Scientist: The target is an Hpt domain-containing protein from Hydrogenophaga: MFDPSKLELLIGPAPDAQRHVLEKLVEELRAALPAMQQACQENQWQVVQNYAHKYRGTSAVVGASSCAEVLGLLEHAIIVSETQPVPQLLASLNEAIANFEHAVIVHLQTLGALNERPDNH

The starting binder is a nanobody of 118 residues: QVQLVESGGGLVQAGGSLRLSCAASRSITGIIIMGWYRQAPGKQRELVADIWSVLGTNYADSVKGRFTIARDNAKNTAYLQMNSLKPEDTAVYYCNAVSGGPGSPPLWGQGTQVTVSS

Co-folded model of the target and the binder:
Amino acid sequence: MFDPSKLELLIGPAPDAQRHVLEKLVEELRAALPAMQQACQENQWQVVQNYAHKYRGTSAVVGASSCAEVLGLLEHAIIVSETQPVPQLLASLNEAIANFEHAVIVHLQTLGALNERPDNH
Amino acid sequence: QVQLVESGGGLVQAGGSLRLSCAASRSITGIIIMGWYRQAPGKQRELVADIWSVLGTNYADSVKGRFTIARDNAKNTAYLQMNSLKPEDTAVYYCNAVSGGPGSPPLWGQGTQVTVSS
């Protein structure tokens, strides 16, 4: 899920600033997922953990709560050497990214409507 | 106890340049965002620029193309290069840092004065 209030507190309500951060995170997570899936298939658990660690903090700060939760579960599973659920957790991450991307689109459309922009440029 | 210390402020003529530095008093592992805000007398504090560990940089429209933020993670230091300075850039500049830890408030410096004369 996505909690926009966290990002608004950090960088304010300006649509362009929020768009930059939110769209970049979606882009980064969508690129990271196939890399994590490939690493999982090759039993490269430290690579999966490194990706999960890299994006967990940023996802939490931005308010991408479901992404941050699944990334934390991925880290934990590898730390405790219980890697059987990792493929299911990656499937859950895929769903969380898709839901986050959808919520970002809706949120940015709402900000655009509230913060009118000139159309004649 | 971690503190942020700004430096590099001062008086400069319009069209000139300054470089601000913001150094942590000790290593800050897990810093997600470092950034600069400014506040002129009688105005609200505004974001000038920030740099995210993963997501890159953001700039206020009023400074795009003139200011550049950079981060040296080995030194836990952010820099703000300010070129083509205008009198409107006169303000106290504050550095901040945000970690990804739960319940961790942003860290703020005490500020450094930048004055741009005509």

How does it sit on the target?

Colleague: All structures and binding outcomes here are computed predictions, not measurements. Numbering runs sequentially along each chain, with no antibody scheme.

The nanobody lies against target helices, mostly through CDR2. Its W52 rests on target L7, V21, T58, V61 and V62, its V54 on target E28, K54 and Y55, and its L55 on target K24, L25 and T58. Binder N58 and the backbone of binder T57 hydrogen-bond to target H20. In CDR1, I32 covers target G57, T58 and V61. In the framework, Y37 hydrogen-bonds to the backbone of target L10, and D61 lies near the like-charged target D16.

Scientist: What happens with I to V at position 32 and P to E at position 105?

Colleague: The pair is predicted to boost binding, and both are carried forward. Valine, one carbon smaller, still covers target G57, T58 and V61. Position 105, in CDR3, makes no lasting contact either way, so the contacts don't explain the gain.

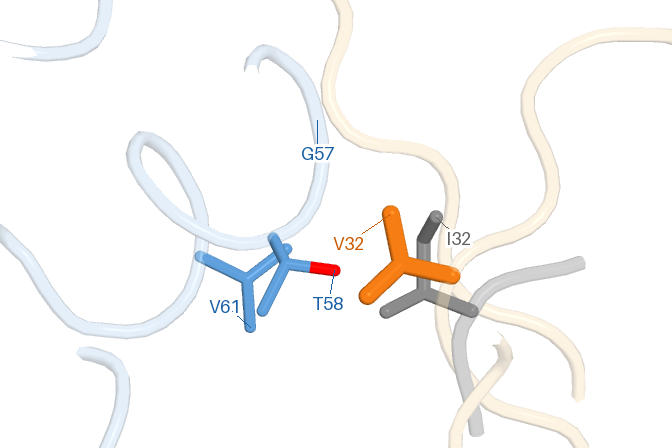
I to V at position 32 beside target G57, T58 and V61, with the old side chain gray, the new one orange and target residues blue. Dashes in these pictures mark polar contacts in a single prediction; the text counts only contacts that most of the models share.

Scientist: And D to M at position 50?

Colleague: This variant is expected to be a much stronger binder and becomes the best design so far. The aspartate in CDR2 only grazes target I11, whereas methionine lies against both L10 and I11. A flexible, nonpolar side chain probably suits that hydrophobic pair better than a charge, which is costly to bury.

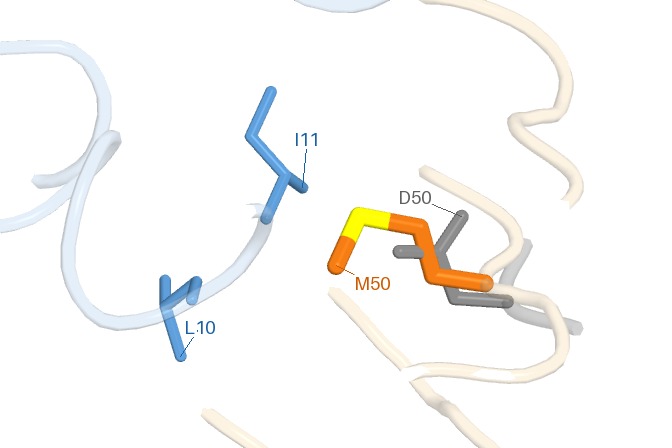
D to M at position 50, with target L10 and I11.

Scientist: What about N to L at position 58 with V to Y at position 98?

Colleague: It scores below the best design so far. Binder N58 now only brushes target A17, H20 and V21, while leucine settles against I11 and A17. In CDR3, tyrosine keeps valine's contacts with target L10 and V61, and binder I33 gains packing on target V61. These contacts leave the decline unexplained.

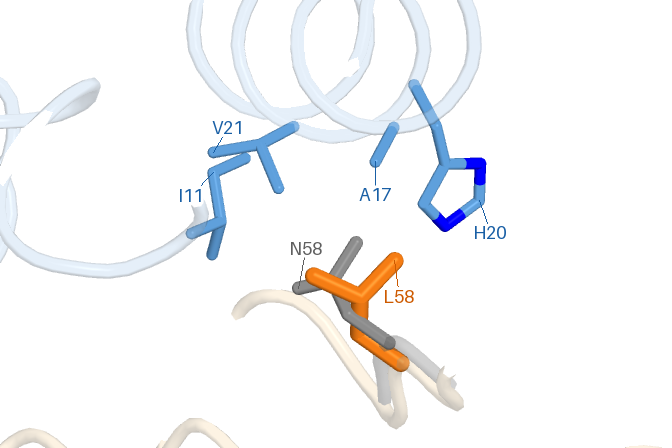
N to L at position 58, with target I11, A17, H20 and V21.

Scientist: How about L to I at position 55 and T to N at position 57?

Colleague: Together they are predicted to diminish binding. Isoleucine keeps target K24, L25 and T58 and adds V21, while either residue at 57 skims target H20. Elsewhere, binder V98 loses its packing on target V61, which may contribute.

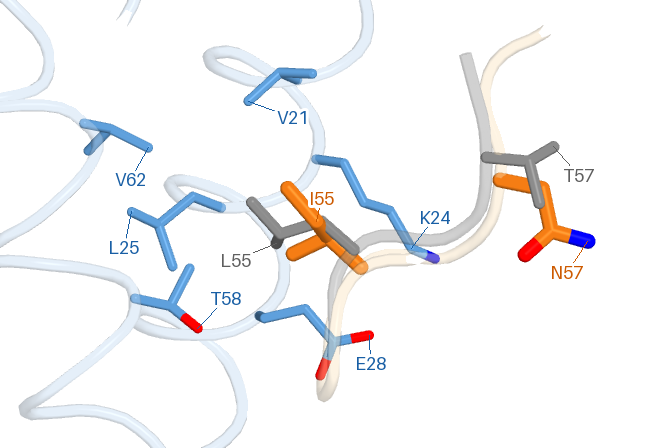
L to I at position 55 and T to N at position 57, with target V21, K24, L25 and T58.

Scientist: What does P to A at position 102 do?

Colleague: It is predicted to be harmless, but brings no gain and isn't kept. This CDR3 proline hardly reaches target R56, and alanine has no steady partner. A hydrogen bond appears between binder S53 and target T58, without evident benefit.

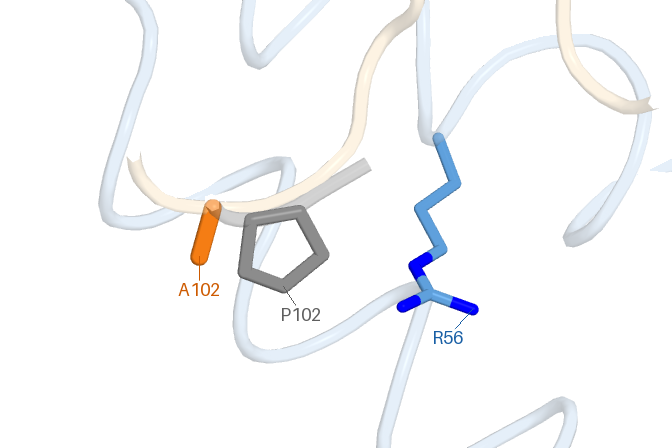
P to A at position 102, with target R56.

Scientist: And W to T at position 52 with N to V at position 58?

Colleague: That is predicted to destabilize the complex greatly. Threonine holds none of tryptophan's contacts with target L7, V21, T58, V61 and V62, although the new valine rests on target A17 and H20. Binder M50 also loses target L10, and binder D61 nears the like charge of target D16. Losing the broad ring is a likely cause, but it isn't isolated.

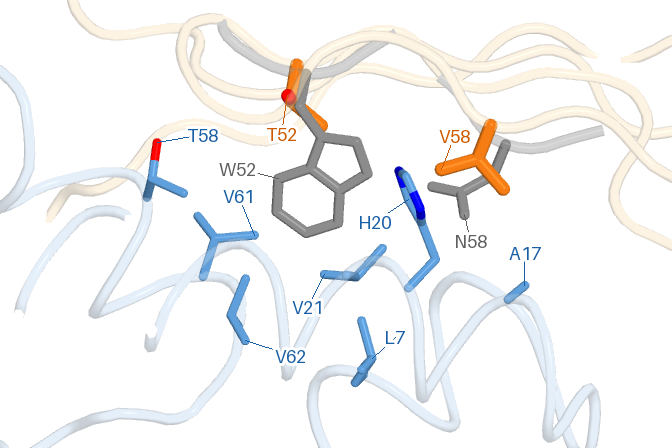
W to T at position 52 and N to V at position 58, with target L7, A17, H20, V21, T58, V61 and V62.

Scientist: What about I to A at position 33 and M to D at position 50?

Colleague: The variant scores far below the best design so far. Alanine loses isoleucine's light touch on target L10 and V61, and aspartate trades methionine's packing on target L10 and I11 for a glancing contact with I11. This fits the earlier preference for methionine, though alanine may share the blame.

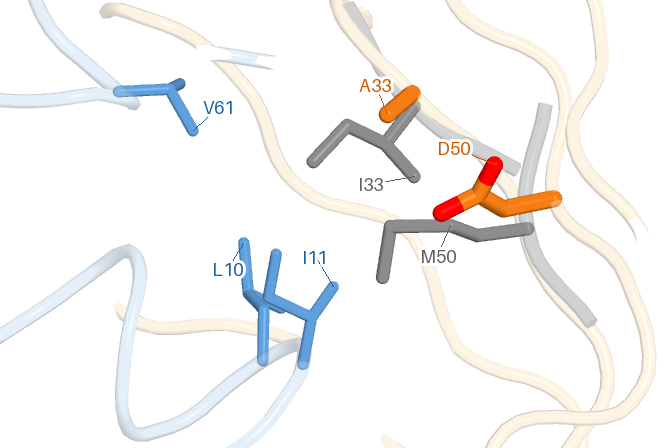
I to A at position 33 and M to D at position 50, with target L10, I11 and V61.

Scientist: How do W to I at position 52 and L to V at position 55 fare?

Colleague: The result is expected to be a weaker binder. Isoleucine retains only target V21 among tryptophan's partners, and valine meets target V21 and K24 but leaves L25 and T58. Binder M50 loses target L10. Binder I33 gains packing on target L10 and V61, and binder S53 a backbone hydrogen bond to target T58, apparently too little to make up for the smaller side chains.

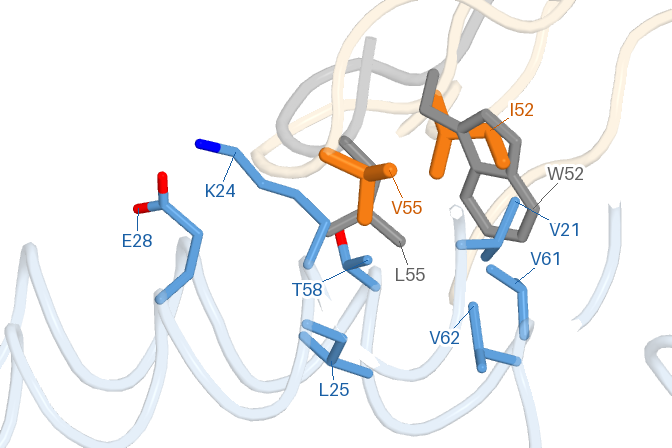
W to I at position 52 and L to V at position 55, with target V21, K24, L25, T58, V61 and V62.

Scientist: What about V to I at position 32 alone?

Colleague: This reversal is predicted to be harmful. Both residues cover target G57, T58 and V61, so the smaller valine may simply fit more comfortably against that helix. It suggests that valine contributes to the gain in the first variant.

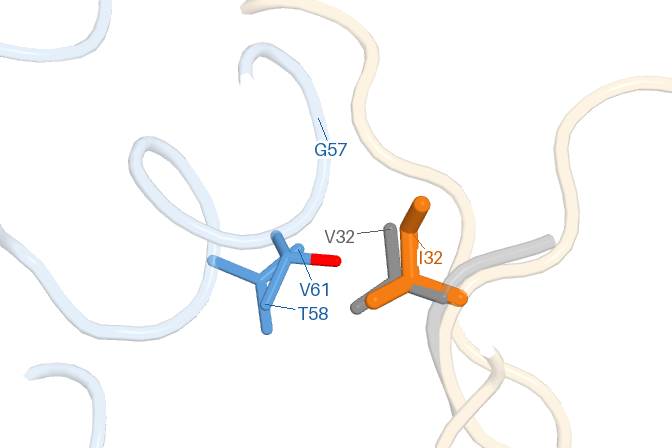
V to I at position 32, with target G57, T58 and V61.

Scientist: And S to N at position 99 with P to A at position 102?

Colleague: Predicted binding is about unchanged, and neither is kept. Serine and asparagine both just skim target K6 and V61, while alanine drops proline's faint contact with target R56. These CDR3 side chains seem peripheral.

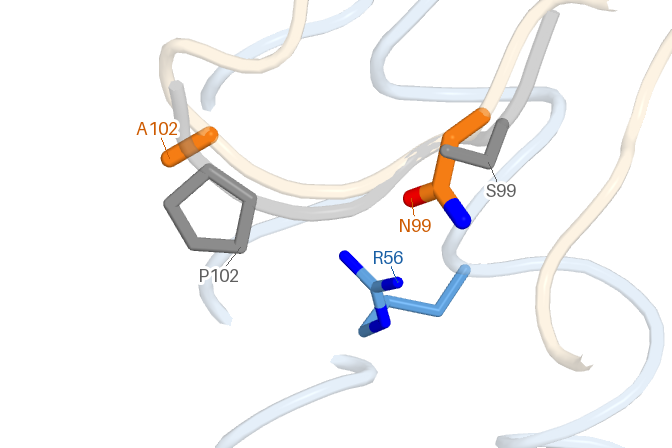
S to N at position 99 and P to A at position 102, with target R56.

Scientist: What does I to V at position 33 do?

Colleague: It scores about level with the best design so far, so isoleucine stays. Either residue only brushes target L10 and V61, which presumably leaves little to lose by trimming a carbon.

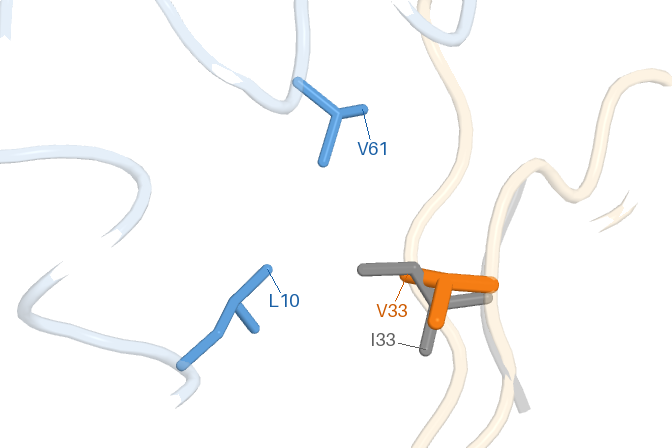
I to V at position 33, with target L10 and V61.

Scientist: And P to R at position 102?

Colleague: The substitution is predicted to be neutral and isn't adopted. Proline's slight contact with target R56 goes, and arginine finds no stable partner. As with alanine, little seems to depend on this side chain.

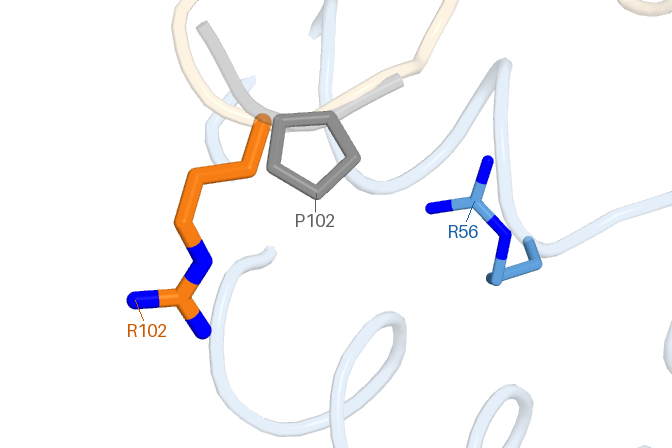
P to R at position 102, with target R56.

Scientist: How about V to Y at position 54?

Colleague: It is predicted to diminish binding. Tyrosine keeps valine's packing on target K54, Y55 and T58, adds target E28, and hydrogen-bonds to target T58 and the backbone of target K54. The added contacts don't explain the loss; perhaps accommodating the ring costs more than they return.

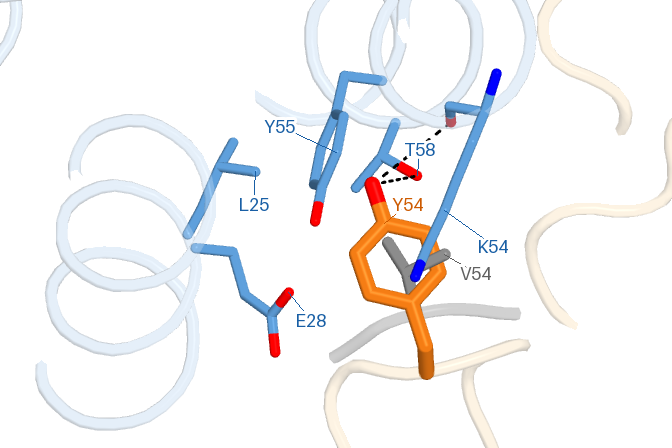
V to Y at position 54, with target E28, K54, Y55 and T58.

Scientist: What about V to Y at position 98 by itself?

Colleague: A much weaker binder is expected. Valine touches both target L10 and V61, but tyrosine holds only L10, while binder I33 picks up target V61. Both variants with this tyrosine fall behind, even the one where it keeps both contacts, so the ring may be too bulky here. The milder drop earlier hints that binder L58 partly compensates.

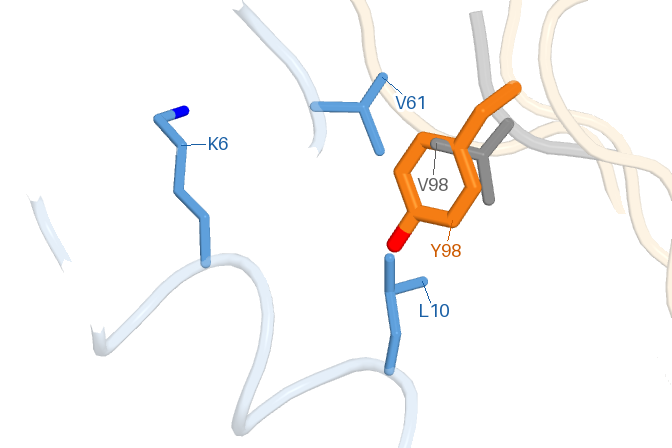
V to Y at position 98, with target K6, L10 and V61.

Scientist: And W to N at position 52 with V to H at position 54?

Colleague: The pair is predicted to be very harmful. The nanobody can't be placed reliably, so its new contacts are unknown. More polar residues plausibly fail to replace tryptophan on the hydrophobic patch and valine against target K54, Y55 and T58, but their effects can't be separated.

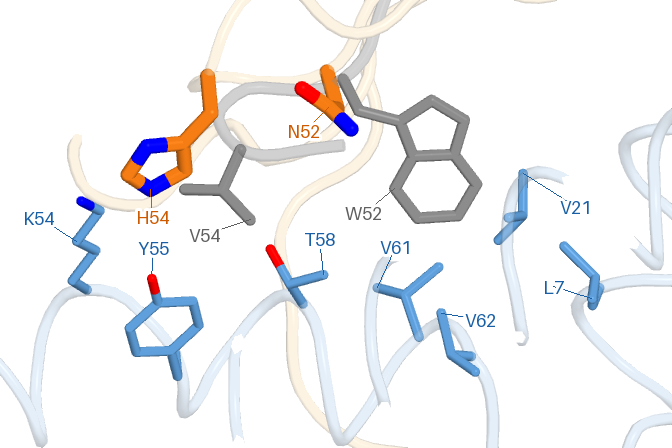
W to N at position 52 and V to H at position 54, laid onto the earlier design's pose, with target L7, V21, K54, Y55, T58, V61 and V62.

Scientist: What happens with V to I at position 32 and T to P at position 57?

Colleague: This scores far below the best design so far. Position 32 still covers target G57, T58 and V61, and position 57 still grazes target H20. The drop exceeds that for isoleucine alone, so proline probably adds a penalty, perhaps by constraining the CDR2 backbone.

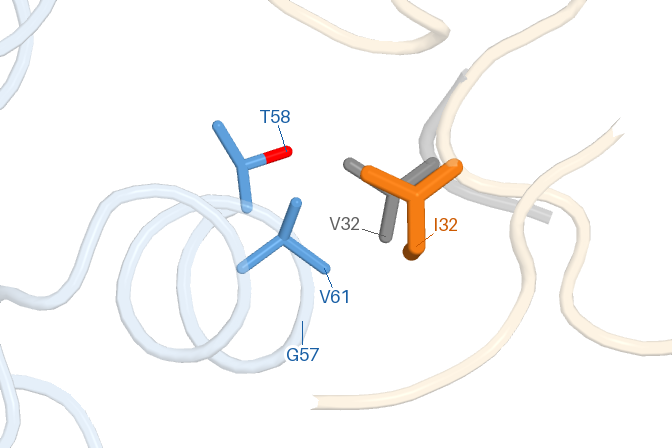
V to I at position 32, with target G57, T58 and V61.

Scientist: How about I to Y at position 33?

Colleague: It is predicted to stabilize the complex and is carried forward. Where isoleucine only brushes target L10 and V61, tyrosine lies against L10 and I11. Target L10 also gains packing from binder W52 while losing it from binder M50. The longer aromatic side chain probably fills space that isoleucine and valine leave open.

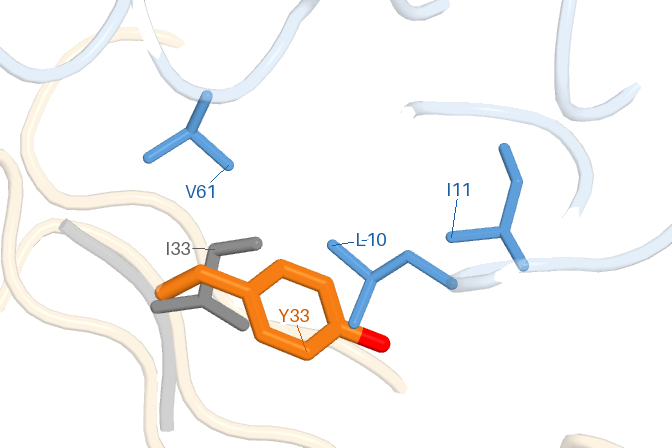
I to Y at position 33, with target L10, I11 and V61.

Scientist: And Y to F at position 33 with L to Q at position 55?

Colleague: They are predicted to diminish binding sharply. No trustworthy pose emerges to show new contacts. Phenylalanine removes the hydroxyl from the ring beside target L10 and I11. Polar glutamine replaces a leucine that rests on target K24, L25 and T58 and hydrogen-bonds through its backbone to target H20. Either substitution, or both, could be responsible.

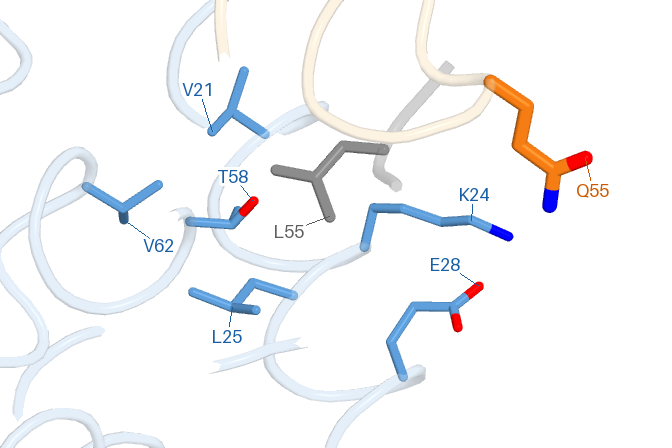
L to Q at position 55, laid onto the earlier design's pose, with target K24, L25 and T58.

Scientist: Which design is best overall?

Colleague: The one combining I to V at position 32, I to Y at position 33, D to M at position 50 and P to E at position 105. It is expected to be a much stronger binder than the start, and its interface is predicted with confidence.

Its sequence is: QVQLVESGGGLVQAGGSLRLSCAASRSITGIVYMGWYRQAPGKQRELVAMIWSVLGTNYADSVKGRFTIARDNAKNTAYLQMNSLKPEDTAVYYCNAVSGGPGSEPLWGQGTQVTVSS

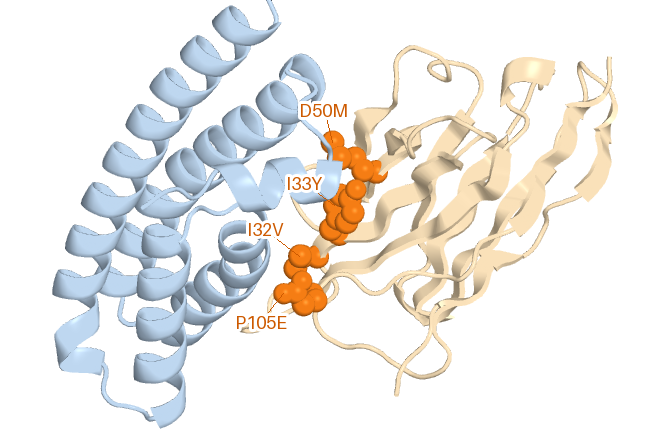
The final complex, with the target pale blue, the binder pale orange and the side chains that differ from the start as orange spheres.

Scientist: So what does this target want from a binder?

Colleague: The predictions favor well-fitted nonpolar cover for target L7, L10, I11, V21, V61 and V62. On the binder, that means a broad tryptophan at 52, with tyrosine at 33 and methionine at 50 joining framework L47 around target I11. Compact valines are preferred at 32, 54 and 98. Leucine at 55 looks worth keeping, though it and W52 are only ever replaced alongside another substitution. Hydrogen bonds complete the modelled interface, from binder Y37 to the backbone of target L10, and from the backbones of binder L55 and G100 to target H20 and R56, respectively.

Binder positions 99 and 102 appear tolerant. The predictions disfavor aspartate at 50, smaller residues at 52, isoleucine at 32, tyrosine at 54 or 98, and probably proline at 57. They reward matching each side chain to its space over simply adding contacts.